Designing a minibinder against fibroblast growth factor 1

The binder covers a surface of fibroblast growth factor 1 made mostly of loops and short helical turns, crowded with lysines and arginines. These side chains offer positively charged tips for salt bridges and long hydrocarbon stems for packing.

Target sequence: MHGNAEWHGNQMQLYSETRYNLTIRGNGEVLGTQDSADSDSKLELTSAGDVSIVRIRGLESQLYLCFDPEGNLYGEADPDAEATVFEEHFQGSYTGFRSKAYPDWYVGIKKSGLAKNGKRTRWGQKAVKFLPRKRNFCS

Starting binder, 67 residues: MEFTQAQKKEIIDRYWAFARAAKDTADALVAEFGDGELKAILDKVKDALEDGYDALYDFLFPGEEKQ

The predicted pose of the binder on its target:
């Protein structure tokens, strides 16, 4: 029986339908990992206005998920940078993350494990669907 | 052959509309009939539709990766 994730504590891994945990490295690289213990895949979602409007931060890297103007995902140190805010979209047990700054772009991890450029994304793609896996990370 | 930007958008949008409808159909079949082998086969179909989208995108917008 699947339950929808409750965002209490707001710490989780985001597991793509392409079978990777969304990962934000300390050097700013965004990618997917299949190592469920990878510390850079431990994320915190914080409100950026409403319950479905969030910023996504790597707990270890302290960087915020962000789009650059070319559509590349990267880890951004400044939480107030324009493209760190995402709207949550729900479909069944999956959640997608649509950029507020670039409304046609979704966070995505390709089957290769590489970040998908936002210009290539469409809602409904396997790459942009995540299962939030609620975790209580020791910090 | 060169397409205008409006033509490129129309082509990719129409392709995705088709691909999304096919994926929704596959999801409905899995939901109704629930067989693991059926799901595995239909997952491959959905993957192929997405691969087609990526290939079509690269054809229509080849300069993006160099910019």
């Amino acid at each position: 029986m699947h339950g929808n994730a409750e965002w209490h504590g707001n710490q989780m891994q985001l597991y793509s339908e392409t079978r990777y945990n969304l990962t934000i490295r300390g050097n700013g690289e965004v990618l997917g990992t299949q190592d469920s213990a990878d510390s850079d895949s431990k994320l915190e979602l914080t409100s950026a206005g409403d319950v479905s409007i969030v910023r996504i931060r790597g707990l270890e890297s302290q960087l915020y998920l962000c789009f650059d103007p070319e559509g590349n995902l990267y880890g951004e140190a400044d939480p107030d940078a324009e493209a760190t805010v995402f709207e949550e979209h729900f479909q069944g047990s999956y959640t997608g993350f649509r950029s507020k700054a670039y409304p046609d772009w979704y966070v995505g991890i390709k089957k290769s494990g590489l970040a998908k450029n936002g210009k290539r994304t469409r809602w409904g793609q396997k790459a942009v669907k995540f299962l939030p896996r609620k975790r209580n990370f020791c910090s | 052959m060169e397409f205008t930007q409006a033509q490129k958008k129309e082509i990719i949008d129409r392709y995705w509309a088709f691909a999304r409808a096919a994926k929704d159909t596959a999801d409905a079949l899995v939901a109704e009939f629930g067989d693991g082998e059926l799901k595995a086969i239909l997952d491959k179909v959905k993957d192929a539709l997405e691969d087609g989208y990526d290939a079509l995108y690269d054809f229509l917008f080849p300069g993006e990766e160099k910019q």

The binder meets this surface with two helices. Helix 1 lies along target residues R122 to Q125, while helix 2 reaches target K111, K116 and the stretch from K119 to K126. Each new design is made from, and compared with, the best so far, called the working design. All structures and binding effects described here are computed, and none has been measured.

1. The first design carries I12V and Y57N. Binder I12, on helix 1, only grazes target R122, while Y57, on helix 2, rests against target K119 and R120. Predicted affinity falls sharply, and no reliable bound arrangement emerges. Asparagine cannot cover those long side chains as a ring can, so Y57N is the likelier cause.

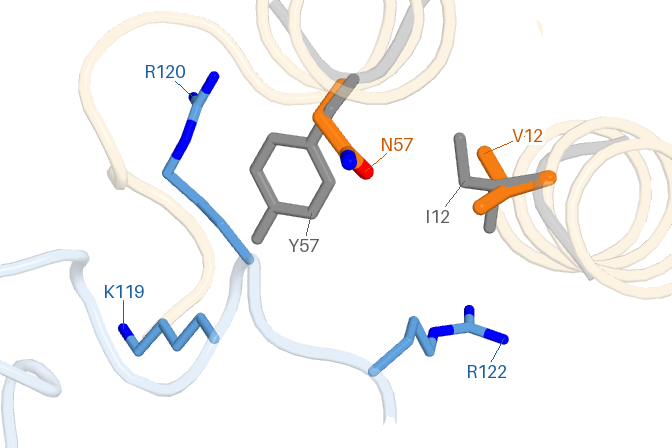
Y57N and I12V overlaid on the earlier pose near target K119, R120 and R122, with old side chains gray, new ones orange and target residues blue. The close-ups each come from a single predicted structure, whose polar contacts are dashed; the discussion ignores those that don't recur across predictions.

2. E50Q is paired with Q67P. Binder E50, on helix 2, lies against target Q125 and K126 and hydrogen bonds to the K126 backbone; the terminal Q67 has no lasting contact. The design ranks far lower and cannot be placed on the target with confidence. Glutamine keeps glutamate's shape without its charge, suggesting that charge matters here, although the proline could contribute.

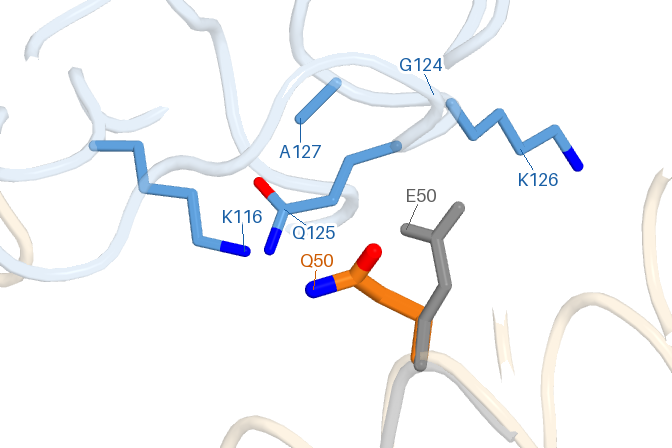
E50Q overlaid on the earlier pose beside target Q125 and K126.

3. E50N and Y53F both alter helix 2. Binder E50 bonds to the target's K126 backbone, while Y53 lies against target R122 and hydrogen bonds to it and to the R120 backbone. Predicted affinity is much lower, with no dependable model of the complex. Losing the acid, the tyrosine hydroxyl or both could be responsible.

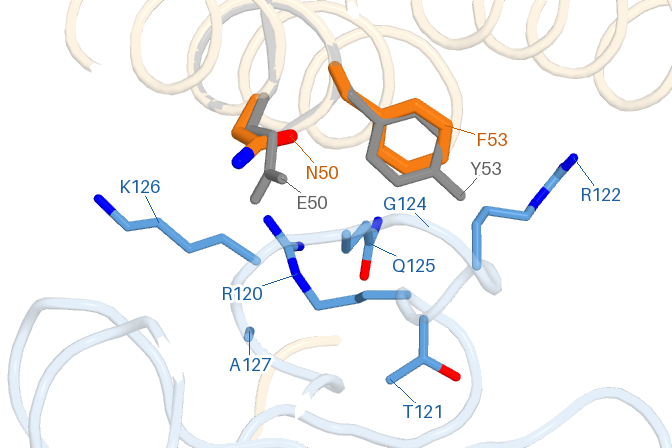
E50N and Y53F overlaid on the earlier pose near target R120, R122, Q125 and K126.

4. Next come Y57F and E64R. Binder Y57 covers target K119 and R120, and E64, in the binder's tail, brushes K119. The pair is predicted to impair binding severely, leaving the binder's position uncertain. The ring survives, so either its hydroxyl matters or the new arginine is repelled by this basic surface, and possibly both.

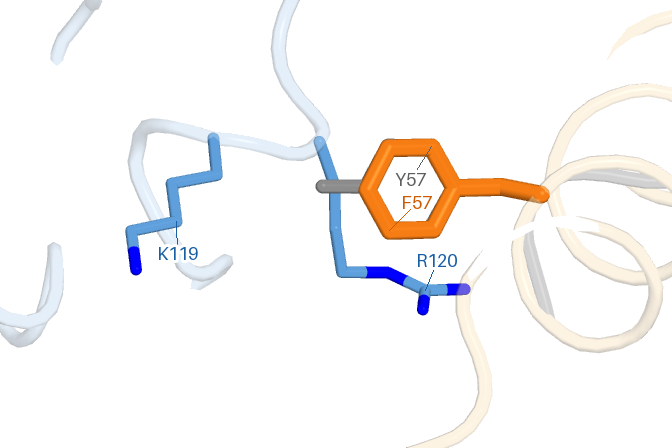
Y57F overlaid on the earlier pose against target K119 and R120.

5. This design combines Y53M with D58E. Binder Y53 engages target R122 and the R120 backbone, and D58, on helix 2, forms a salt bridge with R120. It ranks lower, and its contacts cannot be assigned reliably. Methionine offers packing surface but lacks tyrosine's hydroxyl, while the longer acid may meet R120 at a poorer angle.

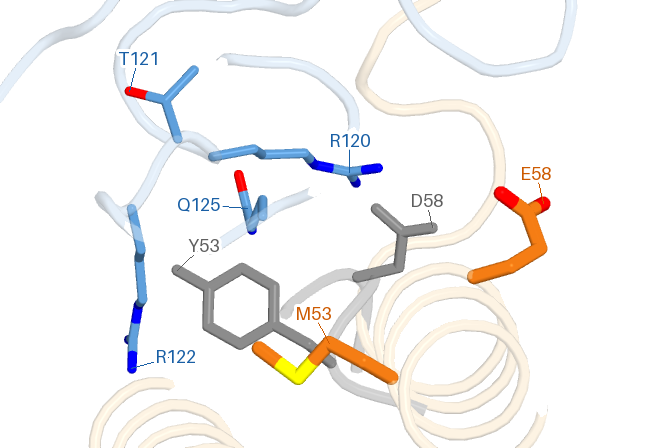
Y53M and D58E with target R120, T121, R122 and Q125.

6. D13T accompanies E64L. On helix 1, binder D13 makes a salt bridge with target R122, whereas E64 only skims target K119. Predicted affinity drops steeply, and no convincing complex is found. Each substitution removes a negative charge, but the loss of a direct partner for R122 seems the more probable explanation.

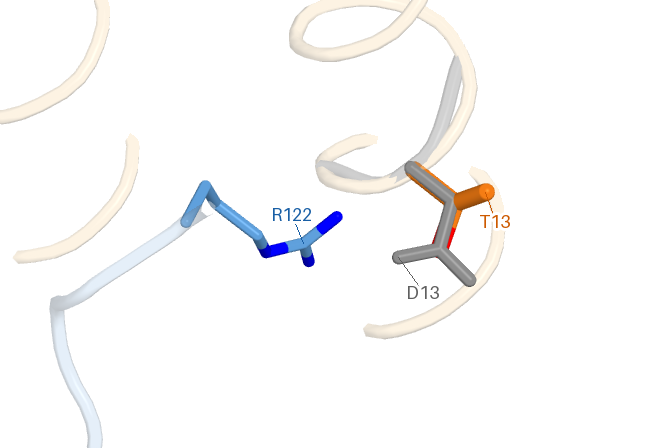
D13T overlaid on the earlier pose next to target R122.

7. E50K and Y53E replace the binder's glutamate at target Q125 and K126 and its tyrosine at target R120 and R122. The result ranks far below the working design, without a trustworthy pose. A lysine near K126 probably brings repulsion, and glutamate, though complementary to arginine in charge, lacks the flat face of a ring.

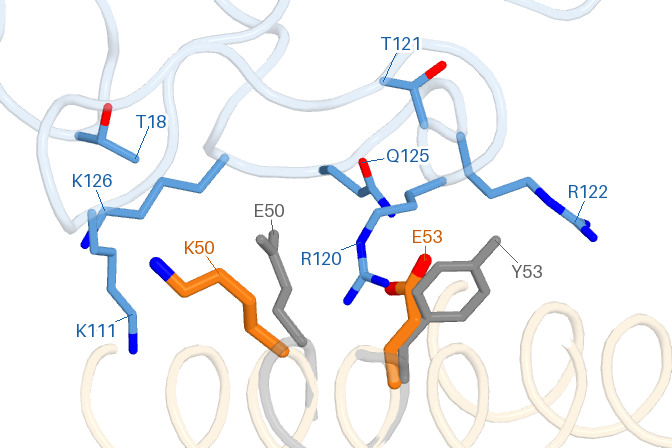
Y53E and E50K overlaid on the earlier pose near target K111, R120, R122 and K126.

8. I12V returns, now with E50Y. Binder I12 is at the fringe of target R122, and E50 holds the target's K126 backbone. Predicted affinity is lower, and the binding geometry is unresolved. Tyrosine's bulk may be a poor replacement for a carboxylate. The loss is milder than in design 1, hinting that I12V alone does not explain that earlier result.

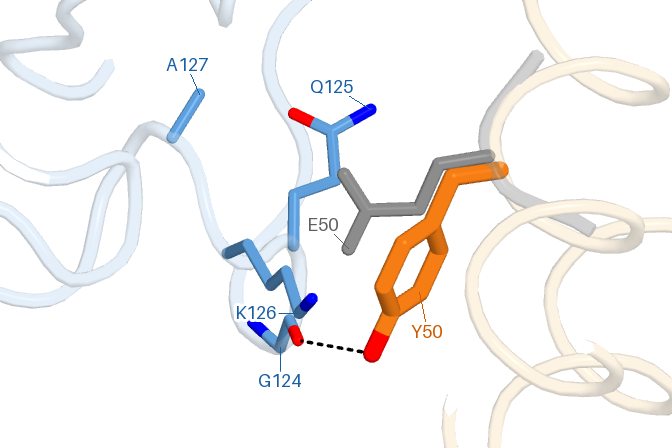
E50Y beside target G124, Q125, K126 and A127.

9. The substitutions are R20H and E64Q. Binder R20, on helix 1, hydrogen bonds to the backbone of target W123, and E64 lightly touches target K119. Predicted affinity is essentially unchanged, so neither is kept. H20 settles against target W123 and G124, and Q64 still grazes K119. Packing may compensate for the lost hydrogen bond, and the charge at 64 appears dispensable.

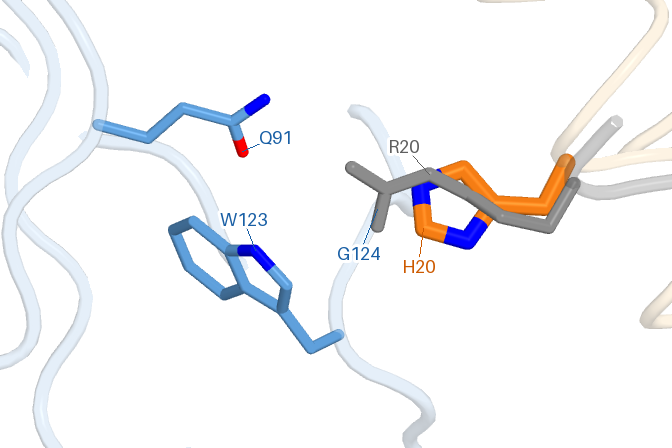
R20H near target Q91, W123 and G124.

10. Y57F and D58R change neighbors on helix 2. Binder Y57 leans on target K119 and R120, while D58 pairs with the charge of R120. This design ranks much lower and has no reliable placement. An arginine facing R120 would turn attraction into repulsion, although Y57F, shared with design 4, may also carry a cost.

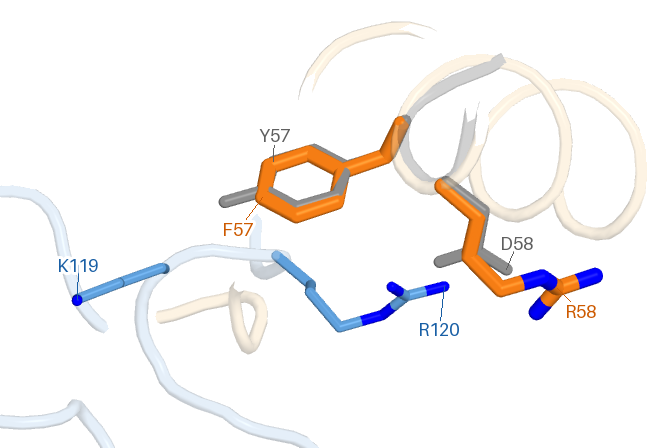
Y57F and D58R overlaid on the earlier pose by target K119 and R120.

11. E50Y is now combined with Y53T. Binder E50 contacts target Q125 and K126, and Y53 contacts target R120 and R122. A large fall in predicted affinity follows, with no clear bound structure. Threonine is probably too short to reach along R122, which could explain why this design fares worse than design 8, where E50Y leaves Y53 intact.

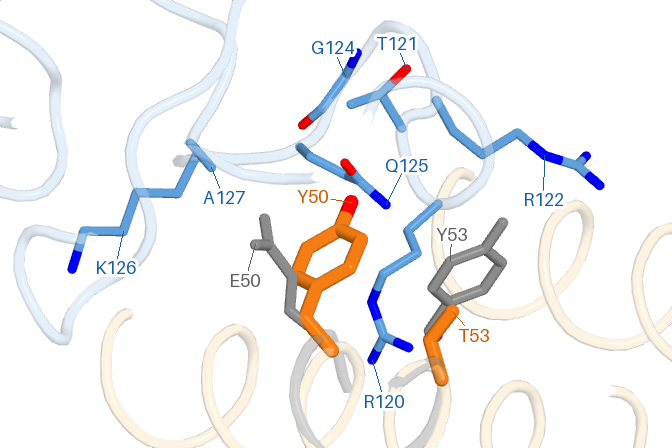
E50Y and Y53T overlaid on the earlier pose near target R120, R122, Q125 and K126.

12. D13A and Y53K converge on target R122, which binder D13 holds by a salt bridge and Y53 by packing and hydrogen bonding. Together they are predicted to impair binding greatly, and the pose becomes uncertain. A plausible reading is that R122 loses its acidic and aromatic partners and faces a like charge instead.

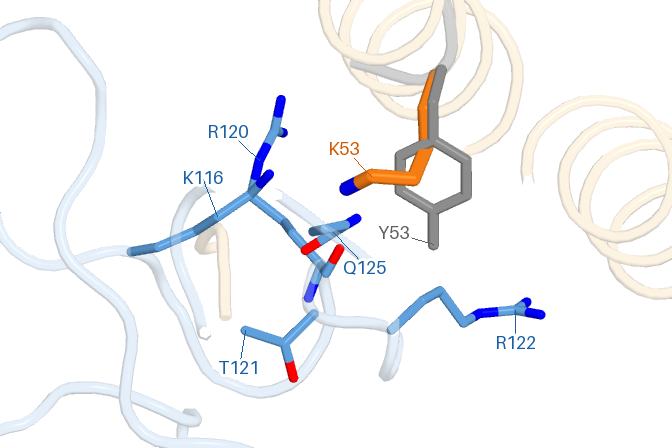
Y53K overlaid on the earlier pose near target R120, T121 and R122.

13. D13A appears with D27G, both on helix 1. Binder D13 pairs with target R122, while D27 makes only glancing contact with target K129. Predicted affinity is far lower, and no pose is well supported. Every design that removes D13 has lost ground, which implicates its salt bridge, though glycine may also destabilize the helix.

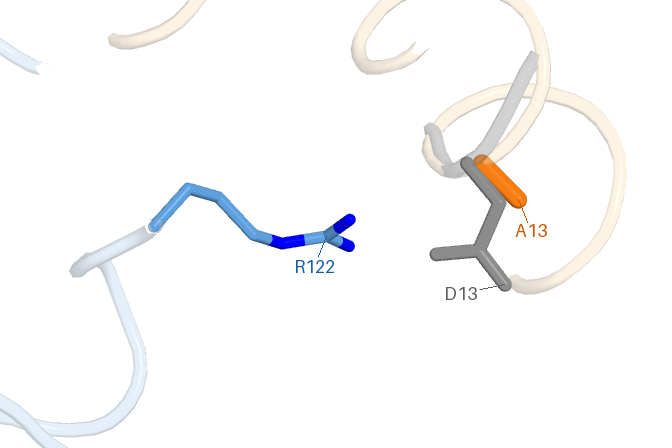
D13A overlaid on the earlier pose beside target R122.

14. R20K and D51N alter one position on each helix. Binder R20 bonds to the target's W123 backbone, and D51 forms a salt bridge with target K111. Predicted affinity rises, and this becomes the working design. K20 rests on target G124, and N51 scarcely reaches K111. Binder K23 also loses its hydrogen bond to the G124 backbone, and binder D54 its backbone hydrogen bond to target R120. These contacts, mostly losses, do not explain the gain.

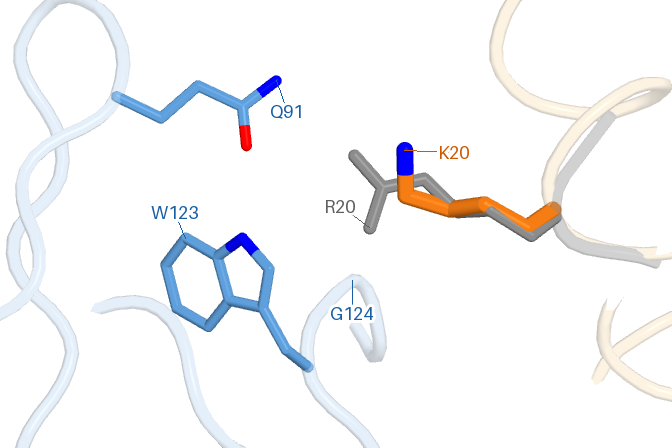
R20K near target Q91, W123 and G124.

15. K20H and K23R sit about a turn apart on helix 1. Binder K20 lies against target G124, which K23 only brushes. The design ranks lower and is set aside. H20 packs against target W123 and G124. R23 bonds to the G124 backbone and forms a salt bridge with target E17, but comes close to target K129. Binder K46 also gains contacts with target E17 and K126. Repulsion from K129 may outweigh these additions, or lysine may simply suit position 20 better.

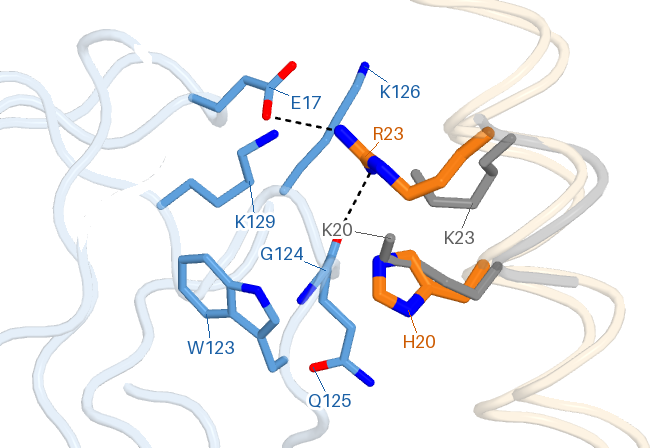
K23R and K20H with target E17, W123, G124 and K129.

16. K46N and E50D shorten side chains on helix 2. Binder K46 has no steady partner, while E50 lies on target Q125 and K126 and bonds to the K126 backbone. The pair is predicted to improve binding and joins the working design. D50 keeps the backbone bond and the Q125 contact, and N46 now packs against K126. Binder K20 reaches target W123 and K23 regains its bond to target G124, although Y53 loses its bond to the target's R120 backbone and binder D43 approaches the like charge of target E17. A shorter acid and one less positive charge may seat the binder better, but their effects cannot be separated.

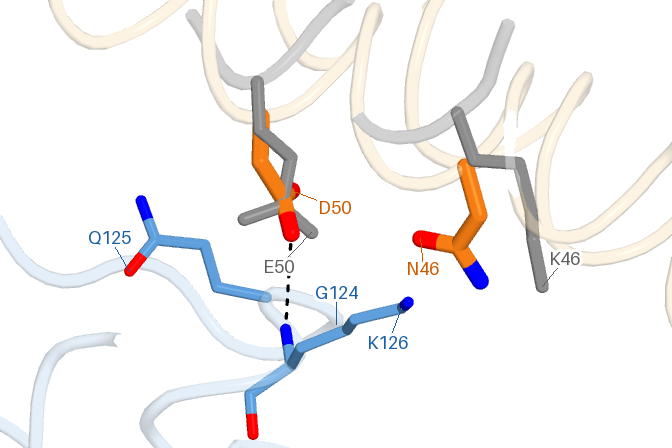
E50D and K46N beside target G124, Q125 and K126.

17. K23N comes with Q67I. Binder K23 both packs against target G124 and bonds to its backbone, while Q67 has no persistent contact. Predicted affinity falls a long way. N23 keeps the hydrogen bond but not the packing, and I67 remains unengaged. Binder K20 leaves G124, D43 loses a salt bridge with target K126, and D27 nears the like charge of target E17, although D47 gains packing against K126. The long lysine may support this whole region and offset the nearby acids.

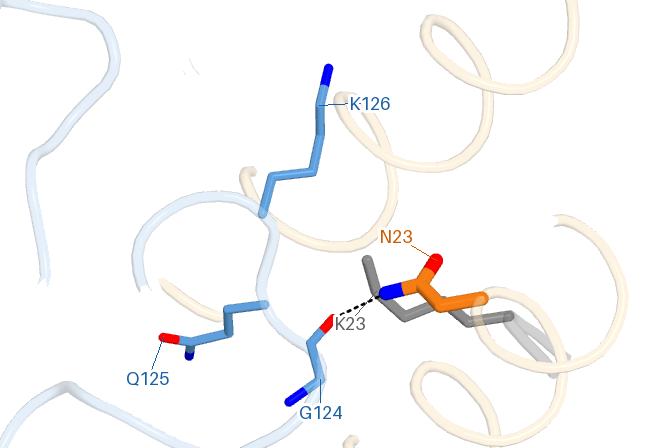
K23N next to target G124, Q125 and K126.

18. W16R and Y57F change an aromatic residue on each helix. Binder W16 spreads across target R122, G124 and Q125 and hydrogen bonds to the W123 backbone; Y57 lies on target K119 and R120. The design ranks far lower, with no credible bound arrangement. Arginine probably cannot reproduce the broad indole surface, and it adds positive charge beside R122. Y57F may share the blame, since every design containing it fares poorly.

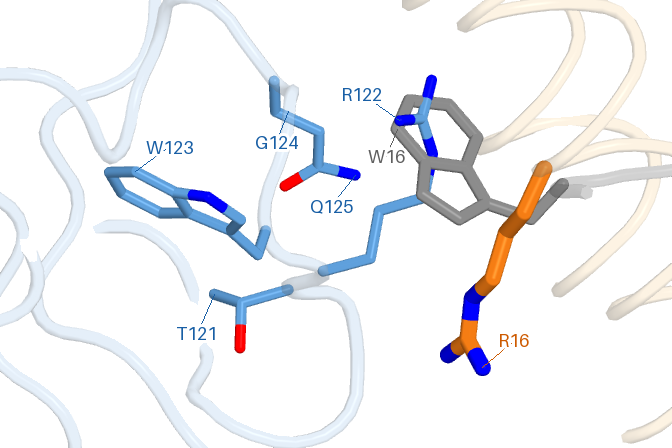
W16R with target R122, W123, G124 and Q125.

The best overall is design 16, which carries R20K, K46N, E50D and D51N. Its predicted affinity is far higher than that of the starting binder, and its interface is modelled with confidence.

Final binder: MEFTQAQKKEIIDRYWAFAKAAKDTADALVAEFGDGELKAILDKVNDALDNGYDALYDFLFPGEEKQ

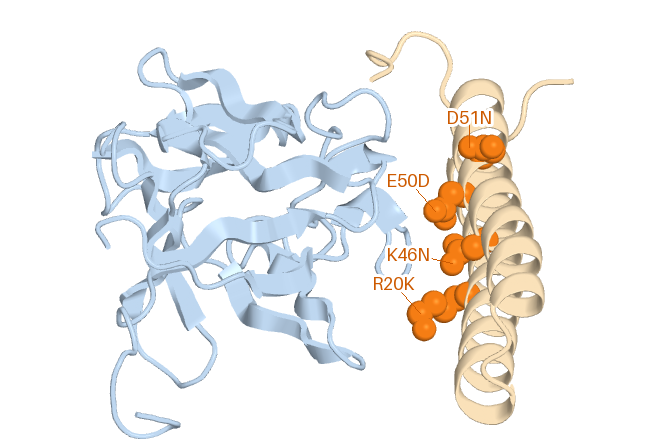
The whole final complex, with the target pale blue, the binder pale orange and the side chains from R20K, K46N, E50D and D51N as orange spheres.

The predictions favor a binder that lays aromatic rings on this basic surface and surrounds them with acids. Binder W16 covers target R122, G124 and Q125, Y53 packs and hydrogen bonds at target R122, and Y57 covers target K119 and R120. Among the binder's acids, D13 pairs with target R122, D27 with K129, D43 with K126, D47 with K111 and K126, D54 with K116, and D58 with R120. Binder position 50 appears to need a carboxylate at the target's K126 backbone, with the best result coming from aspartate alongside asparagine at 46.

Acids are not favored everywhere. The best design has a neutral asparagine at 51 and lysines at 20 and 23, which lie against target G124. The binder's tail offers little steady contact at 64 and 67.

The predictions argue against removing the acid at binder position 13 or 50, replacing W16 or either interface tyrosine (even with phenylalanine), shortening K23, or placing positive charge at 16, 50, 53 or 58. Because all substitutions come in pairs, these preferences remain inferences, best supported at positions 13, 50, 53 and 57, where several designs agree.